Q: The target is a bacterial HTH gntR-type domain-containing protein: MIQIEHNSPVPIYEQLILEIERMIKSGALKENDSLPSIRQLAAQLDVAINTVARAYQELERRGVIISNGRKGTFVKHTRTTESNMRDFKEMIIELIKQGLDKKEIEQTFNNSINQIFN

The starting antibody, numbered sequentially along each chain, is: VH: EVQLQQSGPGLVKPSQTLSLTCAISGDSISKGFYLWNWIRQSPSRGLEWLGRTSLGIFGINDYAVSVKSRITINPDTSKNQFSLQLNSVTPEDTAVYYCARFSADDYDDDDIFGIDVWGQGTMVTVSS VL: QAVVTQPASVSGSPGQSITISCTGTSSDVDFYDYVSWYQQHPGKAPKLIIYEVSKRPSGISYRFSGSKSGNTASLTISGLQAEDEANYYCSSSIANRSFGGGTKVTVL

This is the structural model for those sequences.
């Protein structure tokens, strides 16, 4: 649930950004979840339409959300450092299961990088 | 065509709870771009917004400060209805009560941004 | 939220144009971009006639028009007719959480 404080020294549009980012971090909003339209959210929160538009524009600039025109606004697919780290760890675990040791895994990684970047 | 049909008693004794129901036909209460309101009208106060409910992950209940301690608005998605409960009524709560839909739909070229559907009104008298 | 003031009454003769004002206090000008007007005949529910300052819902006569200047919105009824005799309410809050006191229009 989004909470907006009208008497806060933090501007309302910044409060919106922080609340939406918090909901994404906590998992309340998931990758590809639909967000309300600007008009819908402005009506629900009783805030100016330009305030919501500014928040959405900044969230889109940050790569947090994406607008698909009349299809709506969605939480963006984001590859995070933590997501990439988990994928690498899973790959390394599979190589260990195949019998590779640390040096062999490092060499495989370096060779692969060198082949891709030539 | 969307219609709001109100039901509930027109006479309530002081200190009791006023309860009204608004049934929605022709559309779904669950659409996130609608806000479902209760508004009352009396000669002394004119049109007075009491509160609203909206549904979805960003849905909230929002109540006027003047009644916030006494009011509850509940949606019922299975019945396509929403209700008003106003506790501890006094004669100053005597009014015509309306349920009303606010539309914030912007998926059509002819998008309304306002209260586009009203119930028929229920005259509620608070008297011994 | 914006608090708005309307005149208590306005009158005109058939065929004339009349204007009803809706004046807010000093506040965020963006709020006044979402003024709505409601018409109410005796014994009936209010009816939306203007939203977003100047837009008419489908089925509302072109004789009803809206405008704003600064913190004052105006509803104009041209070609005044007997059936225009009603109360008219404005709301300047985004989601119509507050209404003006209403203006009774009398057709002479």
């Amino acid at each position: 649930m989004i909470q907006i404080e009208h008497n806060s020294p933090v501007p309302i549009y910044e409060q919106l950004i922080l609340e939406i980012e918090r909901m994404i971090k906590s998992g309340a909003l998931k990758e590809n979840d639909s967000l309300p339209s600007i008009r819908q959210l402005a009506a629900q929160l009783d805030v100016a339409i330009n305030t919501v538009a500014r928040a959405y524009q900044e969230l889109e600039r940050r790569g947090v959300i994406i607008s698909n025109g009349r299809k709506g606004t969605f939480v963006k697919h984001t590859r995070t450092t933590e997501s990439n780290m988990r994928d690498f760890k899973e790959m390394i675990i599979e190589l260990i299961k195949q019998g590779l040791d640390k040096k062999e895994i490092e060499q495989t990684f370096n060779n692969s990088i060198n082949q891709i970047f030539n | 065509e969307v219609q709001l049909q109100q039901s509930g008693p027109g006479l309530v004794k002081p200190s009791q709870t006023l309860s009204l129901t608004c049934a929605i036909s022709g559309d779904s209460i669950s659409k996130g771009f609608y806000l479902w309101n209760w508004i009352r009208q009396s000669p002394s106060r004119g049109l007075e917004w009491l509160g609203r409910t909206s549904l979805g992950i960003f849905g909230i209940n929002d109540y006027a400060v003047s009644v916030k301690s006494r009011i509850t608005i509940n949606p019922d998605t299975s019945k396509n209805q929403f209700s008003l409960q106003l506790n501890s009524v006094t004669p100053e709560d005597t009014a015509v009560y309306y349920c009303a839909r606010f539309s914030a739909d912007d998926y059509d070229d002819d998008d309304i941004f306002g209260i586009d559907v009203w119930g028929q009104g229920t005259m509620v008298t608070v008297s011994s | 939220q914006a608090v708005v003031t309307q005149p208590a009454s306005v009158s005109g003769s058939p065929g004339q144009s009349i204007t009803i004002s809706c004046t807010g206090t000093s506040s965020d000008v963006d709020f006044y971009d979402y003024v709505s007007w409601y018409q109410q005949h005796p014994g009936k529910a209010p009816k939306l006639i203007i939203y977003e300052v100047s837009k008419r819902p489908s089925g509302i006569s072109y004789r009803f028009s809206g405008s704003k200047s600064g913190n004052t919105a105006s509803l104009t009824i041209s070609g005044l007719q007997a059936e225009d005799e009603a109360n008219y309410y404005c709301s300047s809050s985004i989601a119509n959480r507050s209404f003006g006191g209403g203006t009774k229009v009398t057709v002479l």

A: All structures and binding effects here are model predictions, so experiments might show otherwise.

Q: Is predicted binding preserved, improved or reduced following HC p.Phe58Asn, p.Asp106Leu and p.Asp108Ser?

A: Greatly reduced, with no reliable pose. In the parent, HC Phe58 in CDR-H2 rests on a hydrophobic target patch including Ile2, Met23, Leu29 and Pro36, which polar asparagine probably suits poorly. Leucine cannot reproduce HC Asp106's hydrogen bond to target Ser37. HC Asp108 has no stable contact.

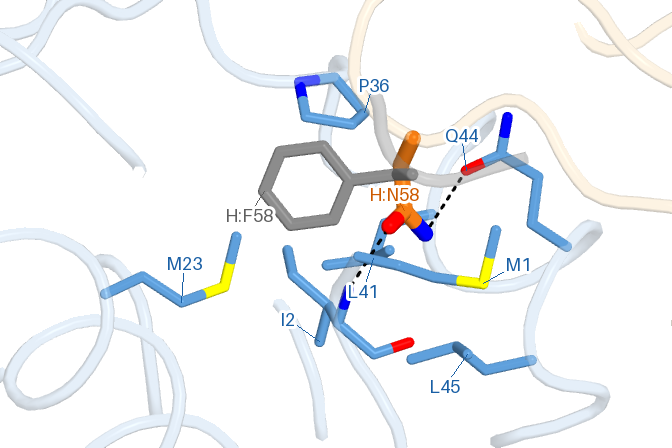
HC p.Phe58Asn near target Ile2, Met23 and Pro36, with the old side chain gray, the new orange and the target blue. Throughout, dashed lines are the polar contacts of just the one model drawn; the description keeps to bonds found in a majority of the models.

Q: How would you describe the impact of HC p.Gly32Ser, p.Ser54Arg and p.Phe58Tyr?

A: Strongly negative, the model predicts, leaving placement uncertain. HC Gly32's backbone bonds to target Gln40, and HC Ser54 grazes target Gln44. Added bulk there, or a hydroxyl on the hydrophobic patch, could be responsible.

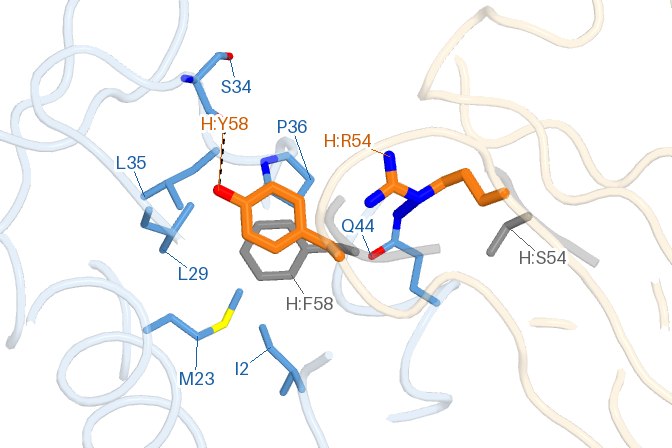
HC p.Phe58Tyr and p.Ser54Arg near target Met23, Pro36 and Gln44.

Q: What would you expect from HC p.Gly32His and p.Tyr107Phe with LC p.Glu52Lys?

A: Expect much weaker binding, without a trustworthy pose. LC Glu52 forms a salt bridge with target Arg39, so lysine plausibly turns attraction into repulsion. Histidine may also crowd target Gln40, while HC Tyr107 only brushes target Arg70.

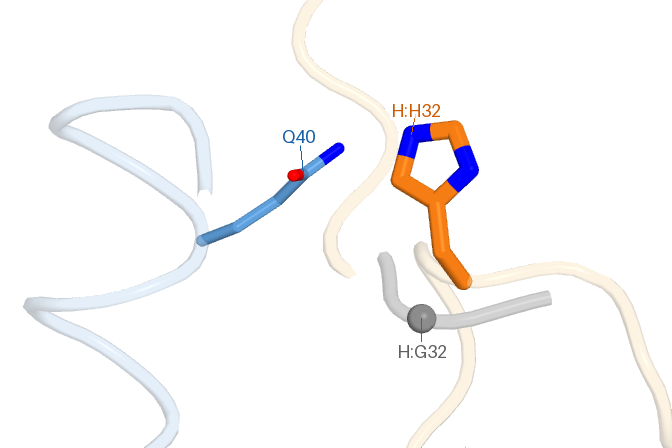
HC p.Gly32His beside target Gln40.

Q: Does binding survive HC p.Phe33Leu and p.Ile60Gln intact?

A: Yes, in the model, and the parent stays. HC Leu33 loses most of the ring's packing on target Gln40. HC Gln60 keeps isoleucine's contact with target Met1 and adds a hydrogen bond to target Gln44's backbone, perhaps compensating.

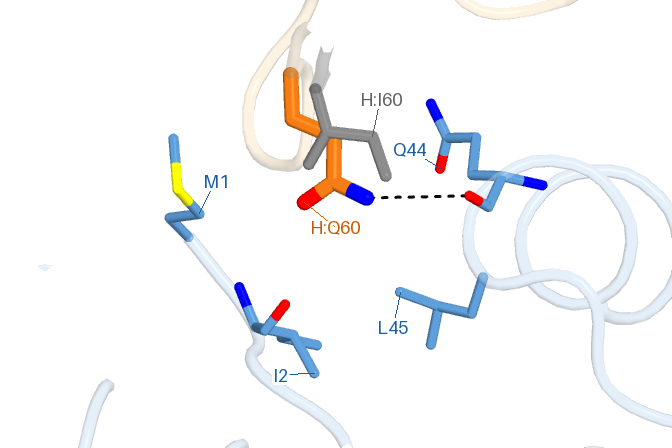
HC p.Ile60Gln near target Met1 and Gln44.

Q: Is binding preserved, improved or reduced following HC p.Ile57Pro and LC p.Ala95Ser?

A: Improved, by prediction, making this the parent. HC Pro57 packs against target Leu29, which isoleucine only skims, and may stiffen CDR-H2. LC Ser95 in CDR-L3 retains alanine's packing on target Ala43 and adds backbone and side-chain hydrogen bonds to target Asp46. Either edit could contribute.

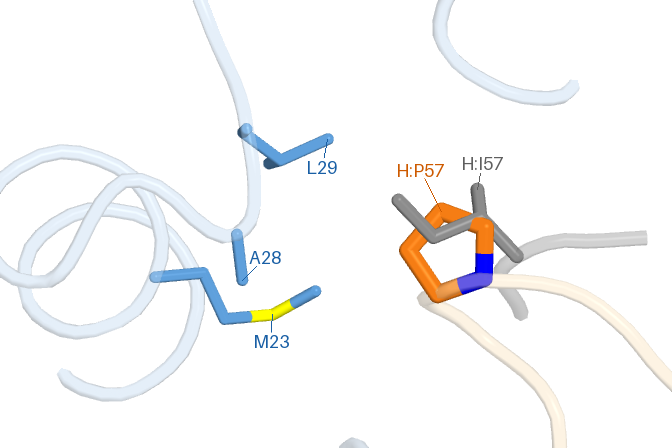
HC p.Ile57Pro near target Ala28 and Leu29.

Q: What impact do HC p.Phe33Tyr and p.Tyr107Arg have with LC p.Ile94Val?

A: Positive, the model suggests, and all are carried forward. The smaller LC Val94 trades packing on target Ala42, Ala43 and Ile49 for Val47 and a backbone bond to Asp46, perhaps seating the loop better. HC Tyr33 loosens contact with target Pro36 and Gln40, and HC Arg107 loses tyrosine's glancing contacts, so neither shows an obvious benefit.

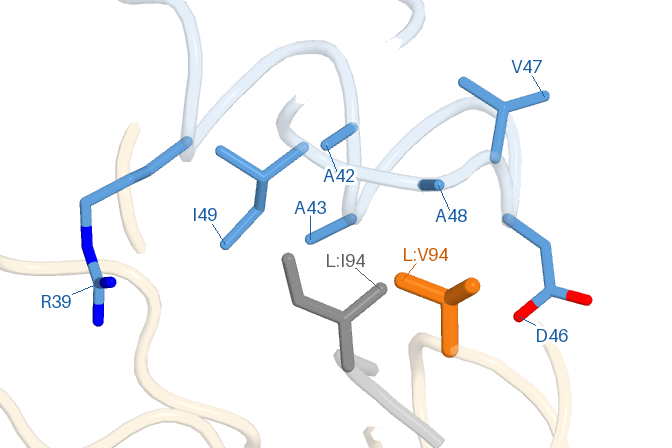
LC p.Ile94Val near target Asp46, Val47 and Ile49.

Q: What would you expect from HC p.Ala104Met with LC p.Arg97Lys?

A: Expect far weaker binding, so the parent remains. HC Ala104 in CDR-H3 sits against target Arg39; methionine lies on target Gln40 and Ala43 instead, and HC Leu35 loses Ala43. LC Lys97 still touches target Asp46 but lacks arginine's salt bridge here.

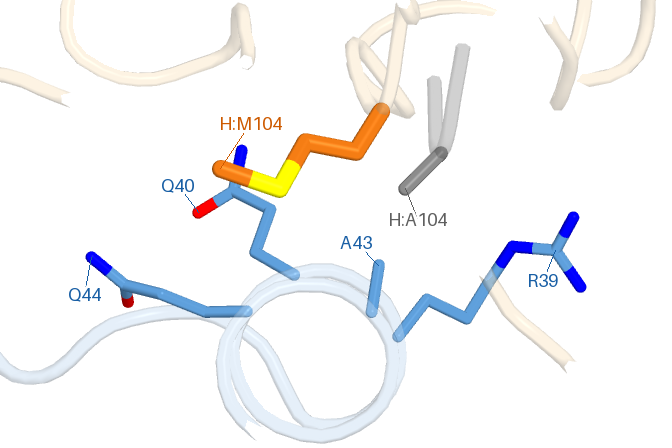
HC p.Ala104Met near target Arg39, Gln40 and Ala43.

Q: Does binding survive HC p.Ala104Met and p.Asp111Gly intact?

A: No, predicted binding weakens sharply. HC Gly111 loses aspartate's backbone bond to target Arg39. HC Met104 spreads over target Gln40, Ala43 and Gln44, and the contacts of HC Gly32 and Leu35 again disappear. The repetition suggests methionine displaces its neighbours, though it never appears alone.

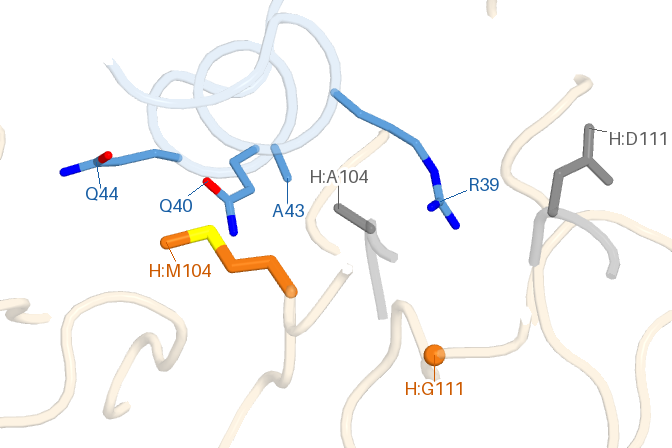
HC p.Ala104Met and p.Asp111Gly near target Arg39, Gln40 and Gln44.

Q: Is binding preserved, improved or reduced following HC p.Gly59Leu and LC p.Ser95Ala?

A: Preserved in the prediction, and neither edit is kept. HC Leu59, like glycine, hardly reaches target Met1. LC Ala95 gives up the hydroxyl's bonds to target Ala43 and Asp46 but keeps the packing and backbone bond, so the hydroxyl seems dispensable here.

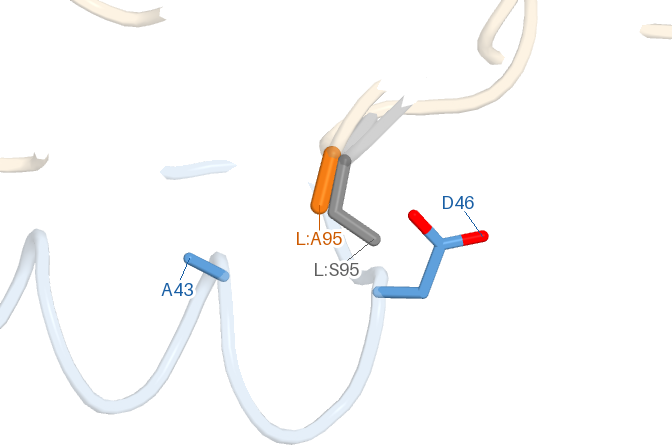
LC p.Ser95Ala beside target Ala43 and Asp46.

Q: How would you describe the impact of HC p.Phe58Met and LC p.Ser93Thr?

A: Negligible, by computation, leaving the parent in place. HC Met58 covers target Ile2, Met23 and Pro36, losing Leu29, so a flexible hydrophobic chain can apparently replace the ring. LC Thr93 preserves serine's hydrogen bond to target Asp46.

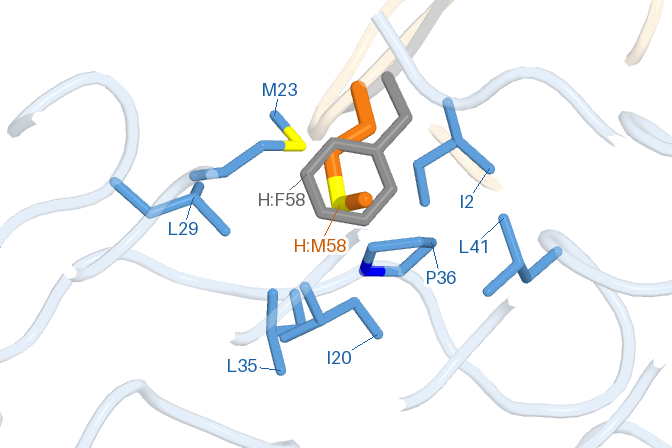
HC p.Phe58Met near target Ile2, Met23, Leu29 and Pro36.

Q: What would you expect from HC p.Pro57Ala and p.Asp105Gln?

A: Expect roughly unchanged binding, and the same parent. HC Ala57 keeps proline's current packing on target Pro36 but loses its backbone bond to target Gln44, so proline's rigidity seems optional. HC Gln105 gains a backbone bond to target Arg39, which aspartate scarcely contacts.

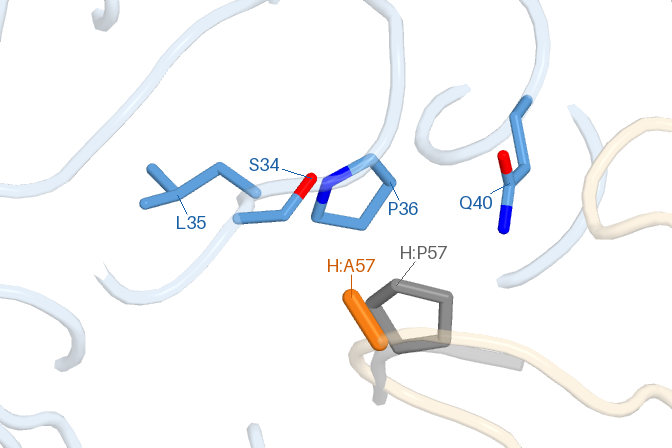
HC p.Pro57Ala near target Ser34 and Pro36.

Q: Does binding survive HC p.Asp105Val and p.Asp106Arg with LC p.Ser95Thr?

A: No, modelled binding falls steeply. HC Asp106's salt bridge with target Arg39 gives way to neighbouring positive charges, the likeliest cause. HC Val105 stays peripheral. LC Thr95 keeps its bonds to target Asp46, although LC Ser93 loses its own.

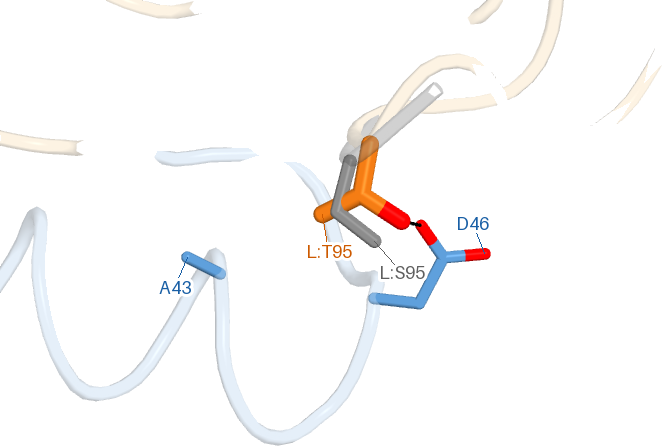
LC p.Ser95Thr beside target Ala43 and Asp46.

Q: Is binding preserved, improved or reduced following HC p.Phe58Tyr and LC p.Arg97Trp?

A: Markedly reduced in the model. LC Trp97 hydrogen-bonds to target Asp46 but cannot replace the salt bridge. HC Tyr58 keeps phenylalanine's packing and adds target Leu35, yet its hydroxyl finds no partner. Lost charge pairing or a buried polar group could explain the drop.

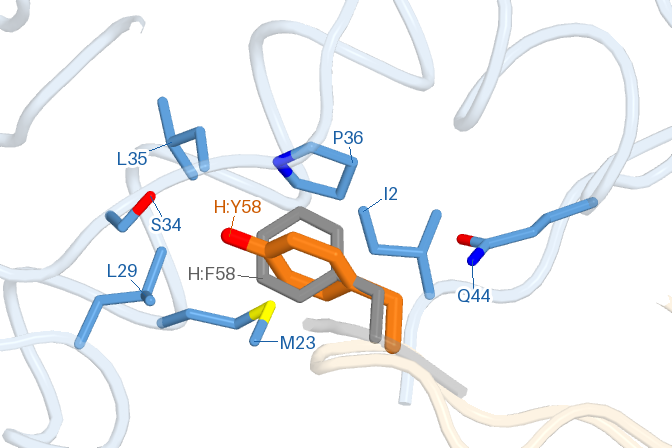
HC p.Phe58Tyr near target Met23, Leu35 and Pro36.

Q: What impact do HC p.Pro57Tyr and LC p.Ser93Gly have?

A: Negative, the prediction says. HC Tyr57 leaves target Pro36 and Gln44 for Ala28, Leu29 and Asp33, while LC Gly93 loses the hydrogen bond to target Asp46. The new contacts apparently fail to repay those lost.

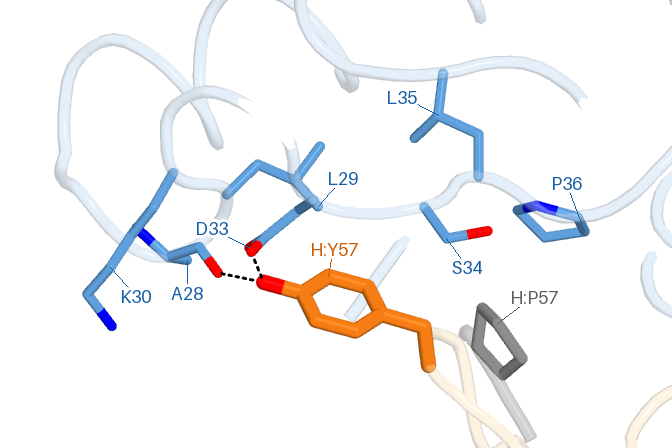
HC p.Pro57Tyr near target Ala28, Leu29 and Asp33.

Q: What would you expect from LC p.Ser93Gly and p.Arg97Lys?

A: Expect similar binding in a shifted pose; the parent is retained. LC Gly93 lets go of target Asp46, but LC Lys97 maintains the salt bridge this time. Both edits being tolerated together casts more suspicion on their earlier partners, HC Tyr57 and Met104.

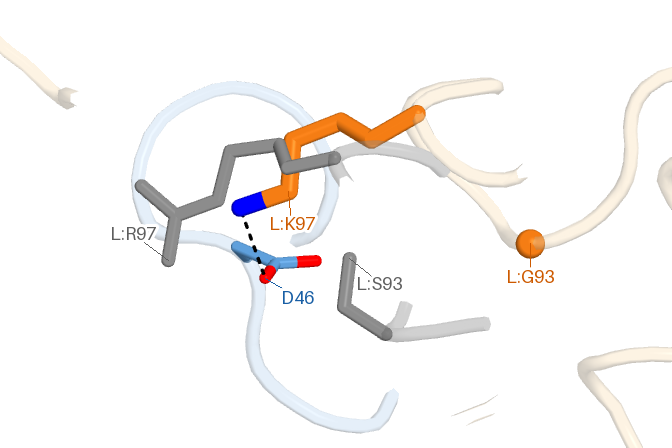
LC p.Arg97Lys and p.Ser93Gly beside target Asp46.

Q: Does binding survive HC p.Gly59Val and p.Phe102Trp intact?

A: No, computed binding drops heavily. HC Trp102 packs on target Ala43 as phenylalanine does, and HC Val59 remains marginal, so their own contacts explain little. Hydrogen bonds to target Gln40 and Asp46 vanish elsewhere, perhaps because the larger ring or branched valine disturbs the loops.

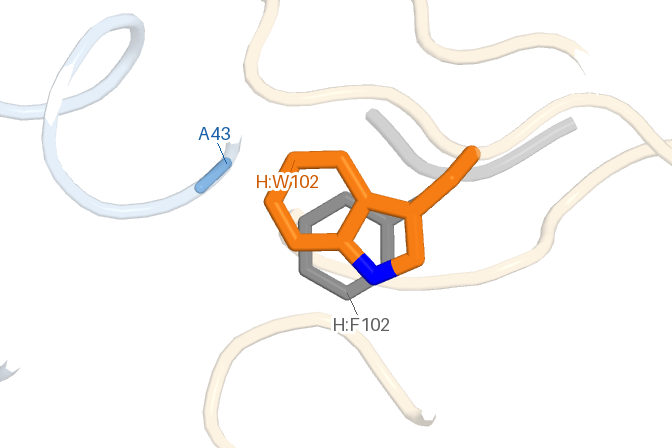
HC p.Phe102Trp beside target Ala43.

Q: Is binding preserved, improved or reduced following HC p.Leu35Ser and p.Phe58Val with LC p.Ser93Tyr?

A: Severely reduced, as modelled. HC Ser35 abandons target Ala43, and the short HC Val58 misses target Met23 and Leu29. LC Tyr93 replaces a hydrogen bond to target Asp46 with packing, while LC Arg97 loses its packing there. The damage may be shared.

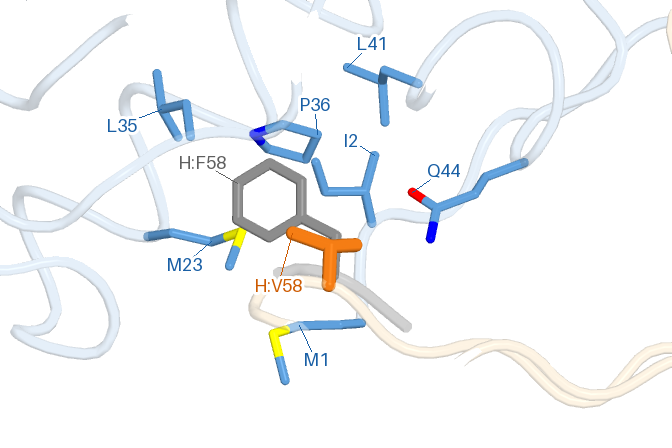
HC p.Phe58Val near target Ile2, Met23 and Pro36.

Q: Which design is best overall?

A: The parent carrying HC p.Phe33Tyr, p.Ile57Pro and p.Tyr107Arg with LC p.Ile94Val and p.Ala95Ser. It is predicted to bind far better than the start, with moderate confidence in its interface.

Its sequence is: VH: EVQLQQSGPGLVKPSQTLSLTCAISGDSISKGYYLWNWIRQSPSRGLEWLGRTSLGPFGINDYAVSVKSRITINPDTSKNQFSLQLNSVTPEDTAVYYCARFSADDRDDDDIFGIDVWGQGTMVTVSS VL: QAVVTQPASVSGSPGQSITISCTGTSSDVDFYDYVSWYQQHPGKAPKLIIYEVSKRPSGISYRFSGSKSGNTASLTISGLQAEDEANYYCSSSVSNRSFGGGTKVTVL

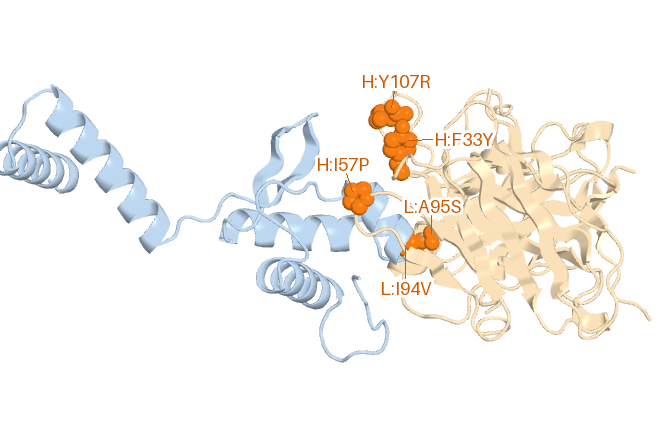
The final complex, with the target pale blue, the binder pale orange and side chains differing from the start as orange spheres.

Q: What does this target want from a binder?

A: The predictions favor a sizeable nonpolar side chain, phenylalanine or methionine, at HC position 58 against target Ile2, Met23 and Pro36, with compact proline or alanine at HC position 57. They favor acidic HC Asp106 and LC Glu52 around target Arg39, and arginine or lysine at LC position 97 facing target Asp46. Small LC Val94 and serine or alanine at LC position 95 offer backbone bonds to that same aspartate. HC Leu35, Phe102 and Phe113 supply hydrophobic cover for target Ala43.

Since edits come in groups, the cautions are inferences: avoid positive charge at HC position 106 or LC position 52, polar or short side chains at HC position 58, an uncharged LC position 97, and added bulk at HC Gly32, Pro57, Phe102 or Ala104.